The starting design is a 94-residue minibinder that lays two helices and an acidic tail against a bacterial L-threonylcarbamoyladenylate synthase. All structures and binding outcomes here are computed, and none has been measured.

Target: MEIIKLDPKHPDSEELDKAVAIIENGGVIGYPTDTIYGLGADINNDQAVEKVFALKQRQKDKPILILAAWLEQVQSLTEFFSEQAKLLASYFWPGPLTMIFPAANHVNPLVTGTVGTIGVRIPSHRVSLELIRRSGVPITSTSANLSGAPNPTSAEDVIAAFGDKLDAVIDTGPSPTSLPSTIVSVVSAEIKIIREGAISRRKIEEVIGEL

Starting binder: EKKKSPFEKLSEKVRKKLEKAKLEKMFQEFRKEYREYRELNRELKELEEEFRESGGKGSEELEEKMAKIEEEMEELAKEMLEKLYELYADDADD

Predicted complex (target, then binder):
Amino acid sequence: MEIIKLDPKHPDSEELDKAVAIIENGGVIGYPTDTIYGLGADINNDQAVEKVFALKQRQKDKPILILAAWLEQVQSLTEFFSEQAKLLASYFWPGPLTMIFPAANHVNPLVTGTVGTIGVRIPSHRVSLELIRRSGVPITSTSANLSGAPNPTSAEDVIAAFGDKLDAVIDTGPSPTSLPSTIVSVVSAEIKIIREGAISRRKIEEVIGEL
Amino acid sequence: EKKKSPFEKLSEKVRKKLEKAKLEKMFQEFRKEYREYRELNRELKELEEEFRESGGKGSEELEEKMAKIEEEMEELAKEMLEKLYELYADDADD
Repeated sequence: MEIIKLDPKHPDSEELDKAVAIIENGGVIGYPTDTIYGLGADINNDQAVEKVFALKQRQKDKPILILAAWLEQVQSLTEFFSEQAKLLASYFWPGPLTMIFPAANHVNPLVTGTVGTIGVRIPSHRVSLELIRRSGVPITSTSANLSGAPNPTSAEDVIAAFGDKLDAVIDTGPSPTSLPSTIVSVVSAEIKIIREGAISRRKIEEVIGEL
Repeated sequence: EKKKSPFEKLSEKVRKKLEKAKLEKMFQEFRKEYREYRELNRELKELEEEFRESGGKGSEELEEKMAKIEEEMEELAKEMLEKLYELYADDADD
């Protein structure tokens, strides 16, 4: 396991490229986001995604959240992208809002689960964005902890949870929050909050009206 | 740290099998609900176009039909939301 220490605002390009290479080779990394630390794997690499499920001891039929780096990348993963989803994206992306969409047919079923939805956001964290942009693929964003454990807010938390079972851990210091992303459904015309996290219900309602 | 007995291993295997069956049923229901929702939405869009072509003064029958479809879509959306809530709300995923 490699520990890659980066400045979150000015990450060293060569050190960052080490993490990108690990993703490109089907590795699993612990990495920072604008919320909590996540477990990252190339969503198009079945073996890498299966390793994330095994590390989490997660039921493989369940969907798993992902990060994308630009709006058109998200749109390519969705069967339908509503005007309300575009409005939410304009207000909250980049940022800690996850939207649940009906998934496009080509998306890896390990990511969508058999339900066929995709949960995605564009993070406001330089390192997360550069991982996606340089590798050219969206990455998984499940929290970097065992089920029931506290949210991972540091590289030390990730290392304590998984140790050398990861191919690398990116260390940018403490997370800005211990709250995960807020999750909303945009599967239907009626927007619903599934999980209130770093963005309050009130802030969501200011954009789309009371729920 | 205790080794699991043969009985405890069998109980775990049965529990995992039941959980998988529950998820499969929930996924099949969601996919059916989503297909129905999309078909109703397509029908609603056609009726909305007909309503706009009439200058917003469509027949009482047209307005009743649109309202009924919206009610059915709302019920499907509630059922889909319950499943999405179960899949996503308790995860610490980010």

On the first helix, Phe27 and Phe30 lean against target Val115. On the second, Leu84 meets target Val187, while Leu87 and Tyr88 cover target Pro63. In the tail, Asp91 and Asp93 pair with target Arg58, and Asp94 reaches target Thr35, Arg121 and Ser181. Every mutation is made in the binder, and each mutant is compared with the template, the best design so far.

The first mutant combines L81M and D93Y, and the modelled interaction is about unchanged. Met81 keeps target Lys192 and adds Ile194. Tyr93 gives up the salt bridge to target Arg58 and lies against Asn151 and Pro180 instead. Gains and losses may cancel, and the starting design remains the template.

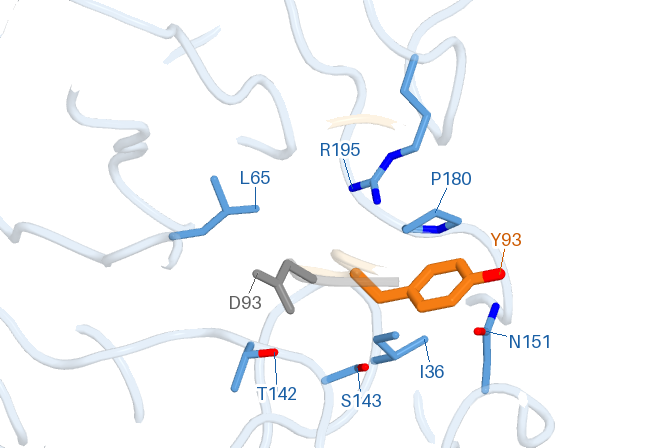
D93Y near target Leu65, Asn151 and Pro180, with the old side chain gray, the new one orange and target residues blue. The close-ups each come from a single predicted structure, whose polar contacts are dashed; a bond that most other predictions lack is treated as absent in the text.

With F30I, R38E and D94T, the modelled interaction gets much weaker. No reliable placement emerges, so only the old contacts can guide us. Phe30 covered target Val115 and Thr117, Asp94 paired with target Arg121, and Arg38 grazed target Glu79, which a glutamate might repel. Any of the three could be responsible.

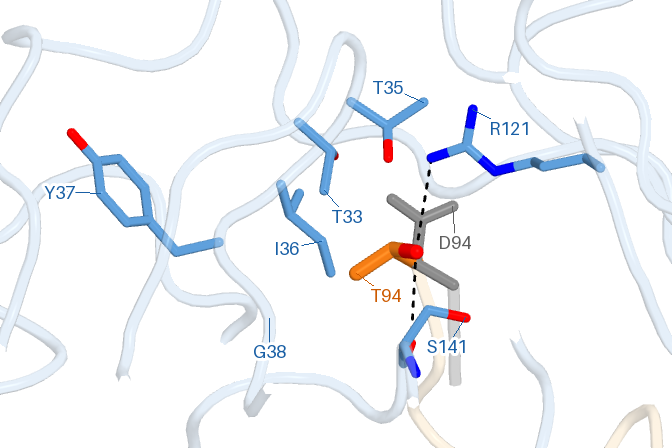
D94T with target Thr35, Ile36 and Arg121.

F30Y, L84F and A89I also make the modelled interaction much weaker, again leaving the binder's position uncertain. All three enlarge a side chain: Phe30 lay by target Val115, Leu84 by Val187, and Ala89 just within reach of Ile194 and Arg195. Crowding is one possible cause.

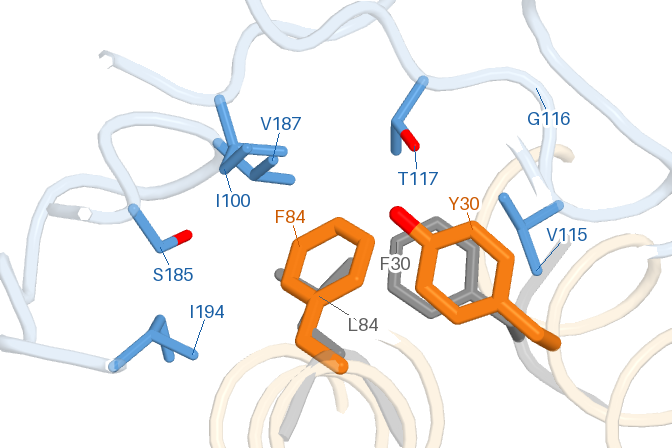
L84F and F30Y among target Ile100, Val115, Thr117 and Val187.

Next come Y37E and R38E, and the modelled interaction weakens sharply. There is no dependable structure to inspect, but Tyr37 had rested on target Ser188 and hydrogen-bonded to the Ala189 backbone. Two new carboxylates near target Glu79 and Glu190 could be repelled. R38E has now appeared in two large losses, though never alone.

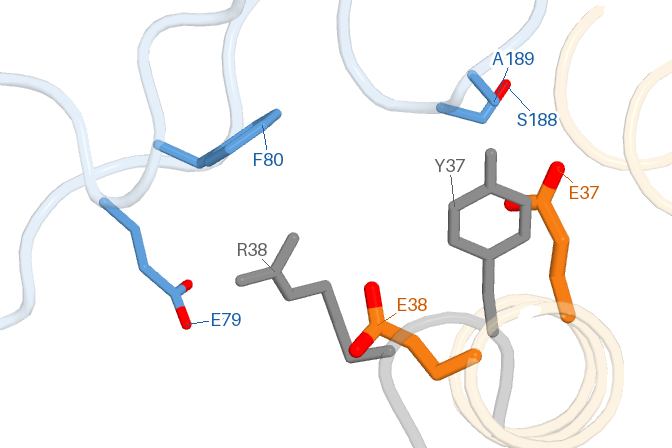
Y37E and R38E near target Glu79, Ser188 and Ala189.

Pairing F27L with L84F gives a weaker modelled interaction. Leu27 retains target Asp61 but lets go of Thr114 and Val115. Phe84 extends beyond target Val187 to Ile100, Ser185 and Ile194, yet Tyr34 and Leu87 both lose contacts. The larger ring may gain its own contacts by unseating other parts of the interface.

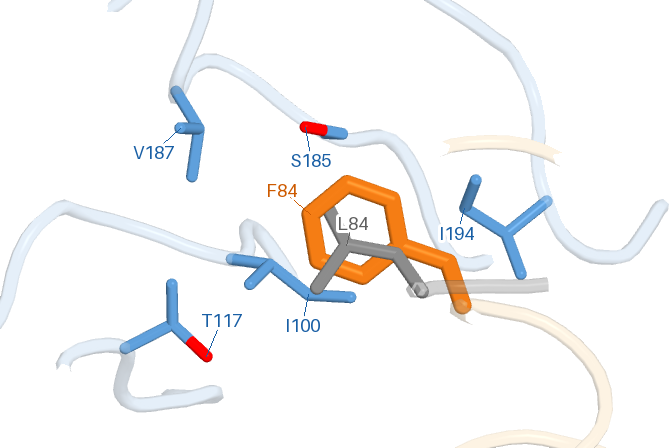
L84F beside target Ile100, Ser185, Val187 and Ile194.

The modelled interaction of the K20N, L23M, D93P mutant is weaker. Asn20, like the lysine before it, hardly reaches the target, and Met23 shifts from target Gln59 to Lys62. Pro93 loses the links to target Arg58, Thr142 and Arg195, making a backbone hydrogen bond to Asn145 instead. Proline restricts the backbone, which may explain why Asp91 and Asp94 also lose bonds.

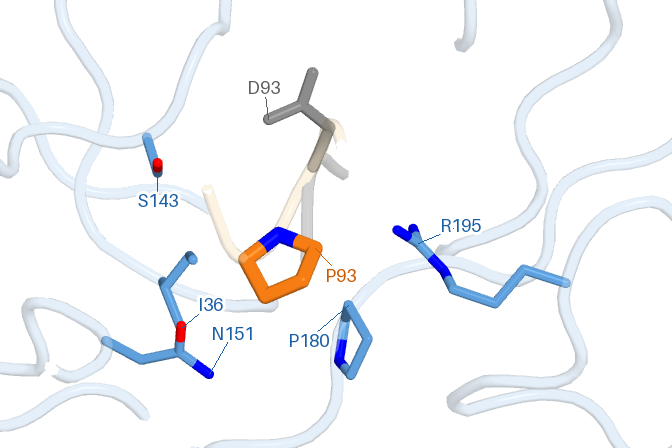
D93P near target Ser143, Pro180 and Arg195, with the old binder overlaid on the new pose.

L81A and L87F together make the modelled interaction much stronger. Ala81 still touches target Lys192 despite its small size. Phe87 keeps target Pro63 and Val115 and adds a backbone hydrogen bond to Arg58. A flat ring plausibly suits this nonpolar patch, and a smaller residue at 81 may help the helix settle, but the two effects cannot be separated. Notably, the end of the tail loses most of its contacts despite the gain. This mutant becomes the template.

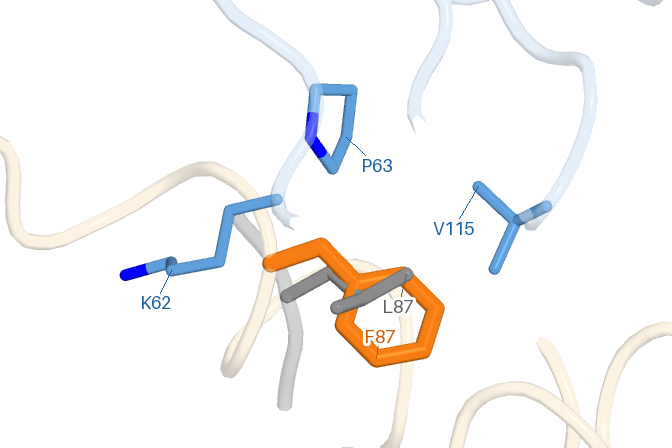
L87F against target Lys62, Pro63 and Val115.

Removing three negative charges with E74A, D91N and D94N leaves the modelled interaction weaker. Ala74 cannot keep the salt bridge that Glu74 made with target Lys192, and Tyr37 loses target Glu190. Residue 91 is marginal before and after. Asn94 gains hydrogen bonds to target Thr33, Thr35 and Ser181, where Asp94 only brushed Thr142, so the cost may lie with the lost salt bridge.

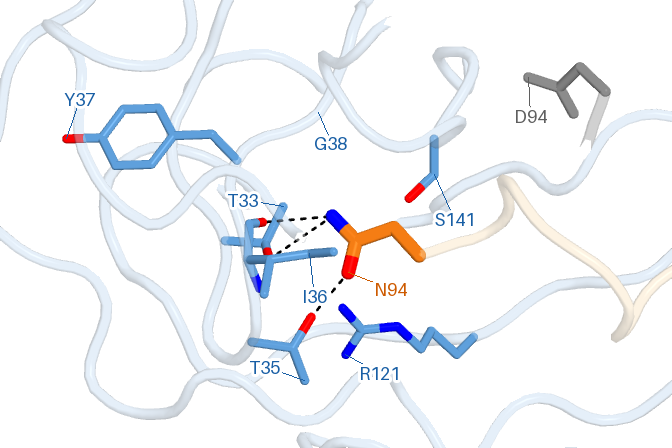
D94N near target Thr33, Thr35 and Ile36, with the old binder overlaid on the new pose.

D93N with D94N brings no real change in the modelled interaction. Asn93 finds target Leu65 and Arg195, where Asp93 had no lasting partner, and Asn94 again bonds to target Thr33 and Thr35. Extra polar contacts need not help, perhaps because they replace bonds to water and tie down a flexible tail. The template stays.

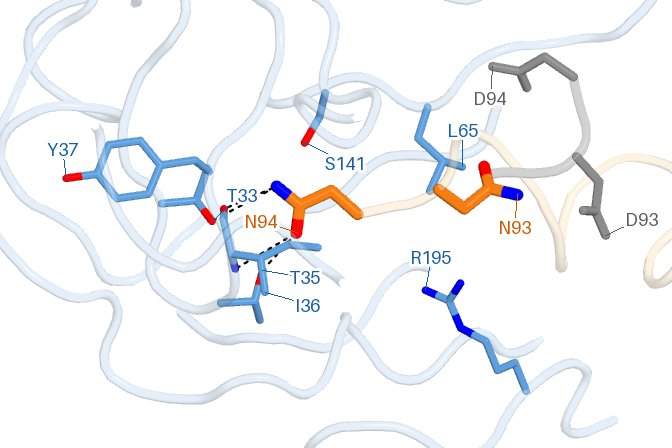
D93N and D94N near target Thr35, Leu65 and Arg195, with the old binder overlaid on the new pose.

For Y34I, A77G and D94E, the modelled interaction gets far weaker. Ile34 still meets target Pro102, but Gly77 loses Glu190 and Glu94 finds no stable partner. The binder shifts, and Lys20 and Leu23 leave target Gln59. Glycine and the branched isoleucine both favor helices less than the residues they replace, which could contribute.

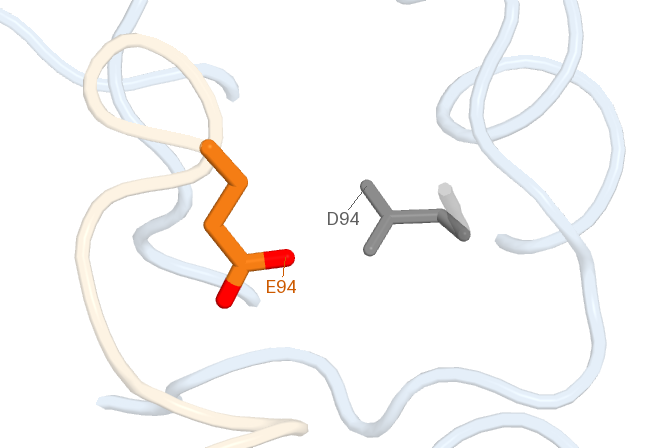
D94E, with the old binder overlaid on the new pose and no target residue near enough to draw.

The modelled interaction holds about level with R31Q and D94N. Gln31 makes the same hydrogen bond to the target Thr114 backbone that Arg31 did, suggesting that this contact needs a donor more than a charge. Asn94 again settles by target Thr35 and Ser181 without a net benefit, and neither mutation is kept.

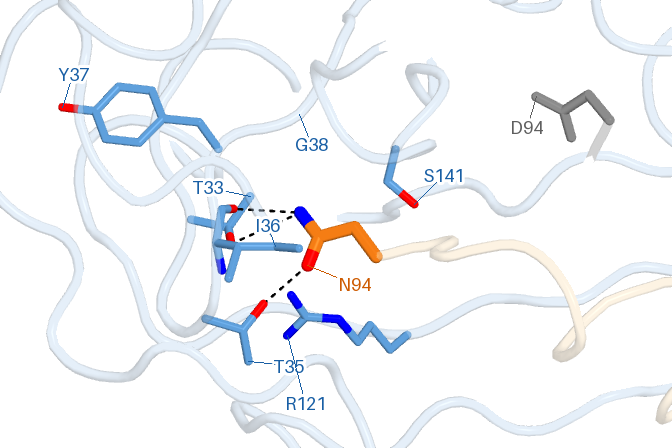
D94N beside target Thr33, Thr35 and Ser141, with the old binder overlaid on the new pose.

With F27A, Y37H and D93N, the modelled interaction gets stronger. Ala27 leaves target Asp61 and Lys62 but touches Thr114 and Val115, so a large ring is not required there. His37 keeps target Ser188 and the hydrogen bond to Glu190. The previously unengaged residue 93 now lies against target Arg58 and Leu65 and bonds to Arg195. Elsewhere, Lys20 gains a salt bridge to target Asp61, and Asp90 one to Arg58. D93N brought no gain when paired with D94N, so the helix mutations may matter, but none is isolated. All three pass into the new template.

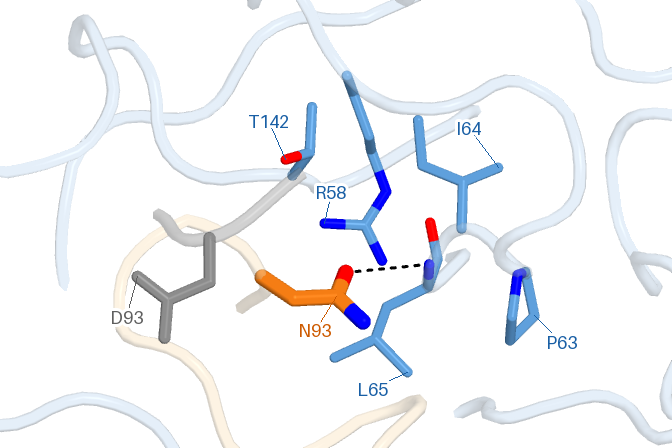
D93N next to target Arg58 and Leu65, with the old binder overlaid on the new pose.

Y34F, E64R and D94N leave the modelled interaction essentially the same. Phe34 rests on target Pro102 as Tyr34 did, so the hydroxyl seems dispensable. Residue 64 stays clear of the target. In this template Asp94 is engaged again, and Asn94 trades its salt bridge to target Arg195 for hydrogen bonds to Thr33 and Arg121. The template is retained.

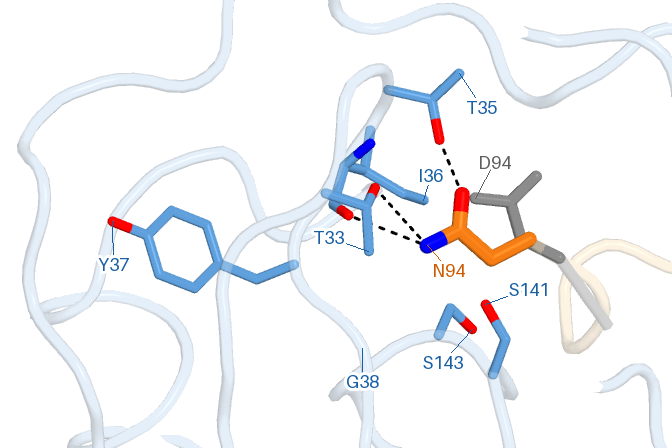
D94N with target Thr33, Thr35 and Ser141.

Combining K78T with D94N makes little difference to the modelled interaction. Thr78 hydrogen-bonds to target Lys192, which Lys78 only skimmed. Asn94 loses the salt bridge to target Arg195 but remains bonded to Thr35 and Ser181. These exchanges seem to balance, and neither is carried forward.

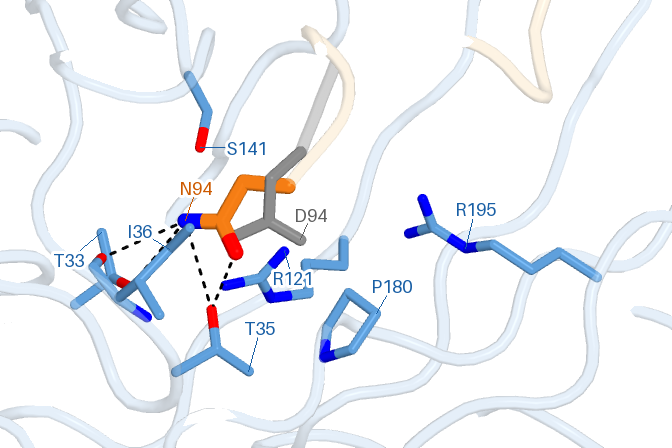
D94N among target Thr35, Pro180 and Arg195.

F30Y, E74R and F87W make the modelled interaction weaker. Tyr30 keeps target Val115 and Thr117 but loses Val187. Arg74 replaces the salt bridge to target Lys192 with a like charge. Trp87 meets the same target residues as Phe87, so its bulk adds no new partner. Both mutants carrying F30Y have fared worse, as have both that replace Glu74, although other mutations always came along.

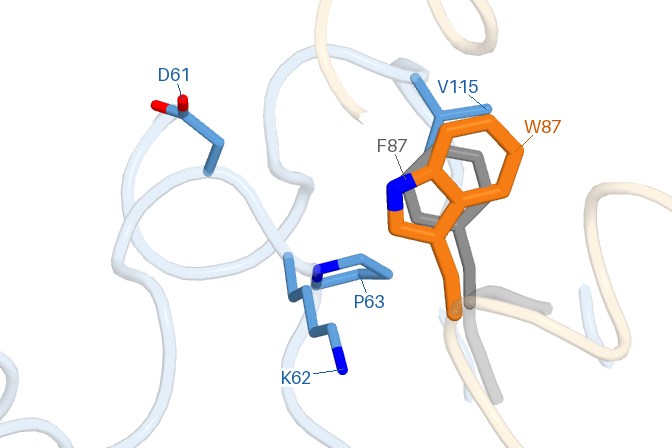
F87W by target Lys62, Pro63 and Val115.

The best design is therefore the template carrying F27A, Y37H, L81A, L87F and D93N. Its modelled interaction is much stronger than that of the starting design, and its interface is predicted with confidence.

Final binder: EKKKSPFEKLSEKVRKKLEKAKLEKMAQEFRKEYREHRELNRELKELEEEFRESGGKGSEELEEKMAKIEEEMEELAKEMAEKLYEFYADDAND

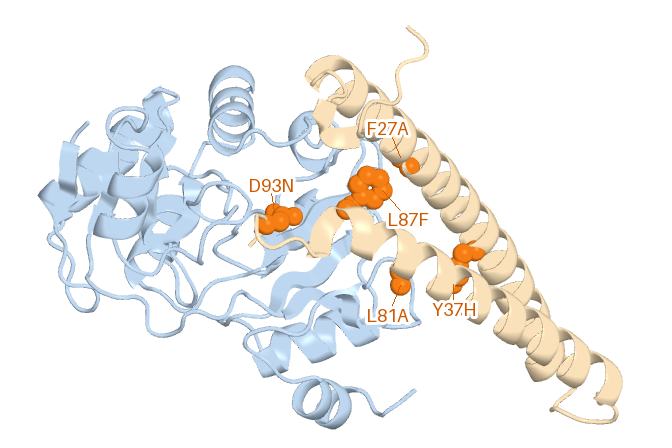
The final complex, with the target pale blue, the binder pale orange and side chains that differ from the start as orange spheres.

For this target, the predictions favor a nonpolar center. Phe87 and Tyr88 cover target Pro63, with Tyr88 also hydrogen-bonding to Thr117. Phe30 and Leu84 meet target Val187, an aromatic ring at 34 rests on Pro102, and Tyr85 lies against Ile194. Small side chains suffice at 27 and 81.

Around that center, the predictions favor complementary polar groups: Glu74 opposite target Lys192, Arg38 opposite Glu79, Lys20 opposite Asp61, Asp90 opposite Arg58 and Lys62, and hydrogen-bond donors at 31 and 37. The tail accepts aspartate or asparagine at 93 and 94, and extra contacts there do not reliably improve predicted binding.

The predictions argue against added bulk at 30 and 84, glutamate at 37 and 38, loss of the acid at 74, glycine at 77 and proline at 93. Because these mutations were always tested alongside others, each warning is an inference.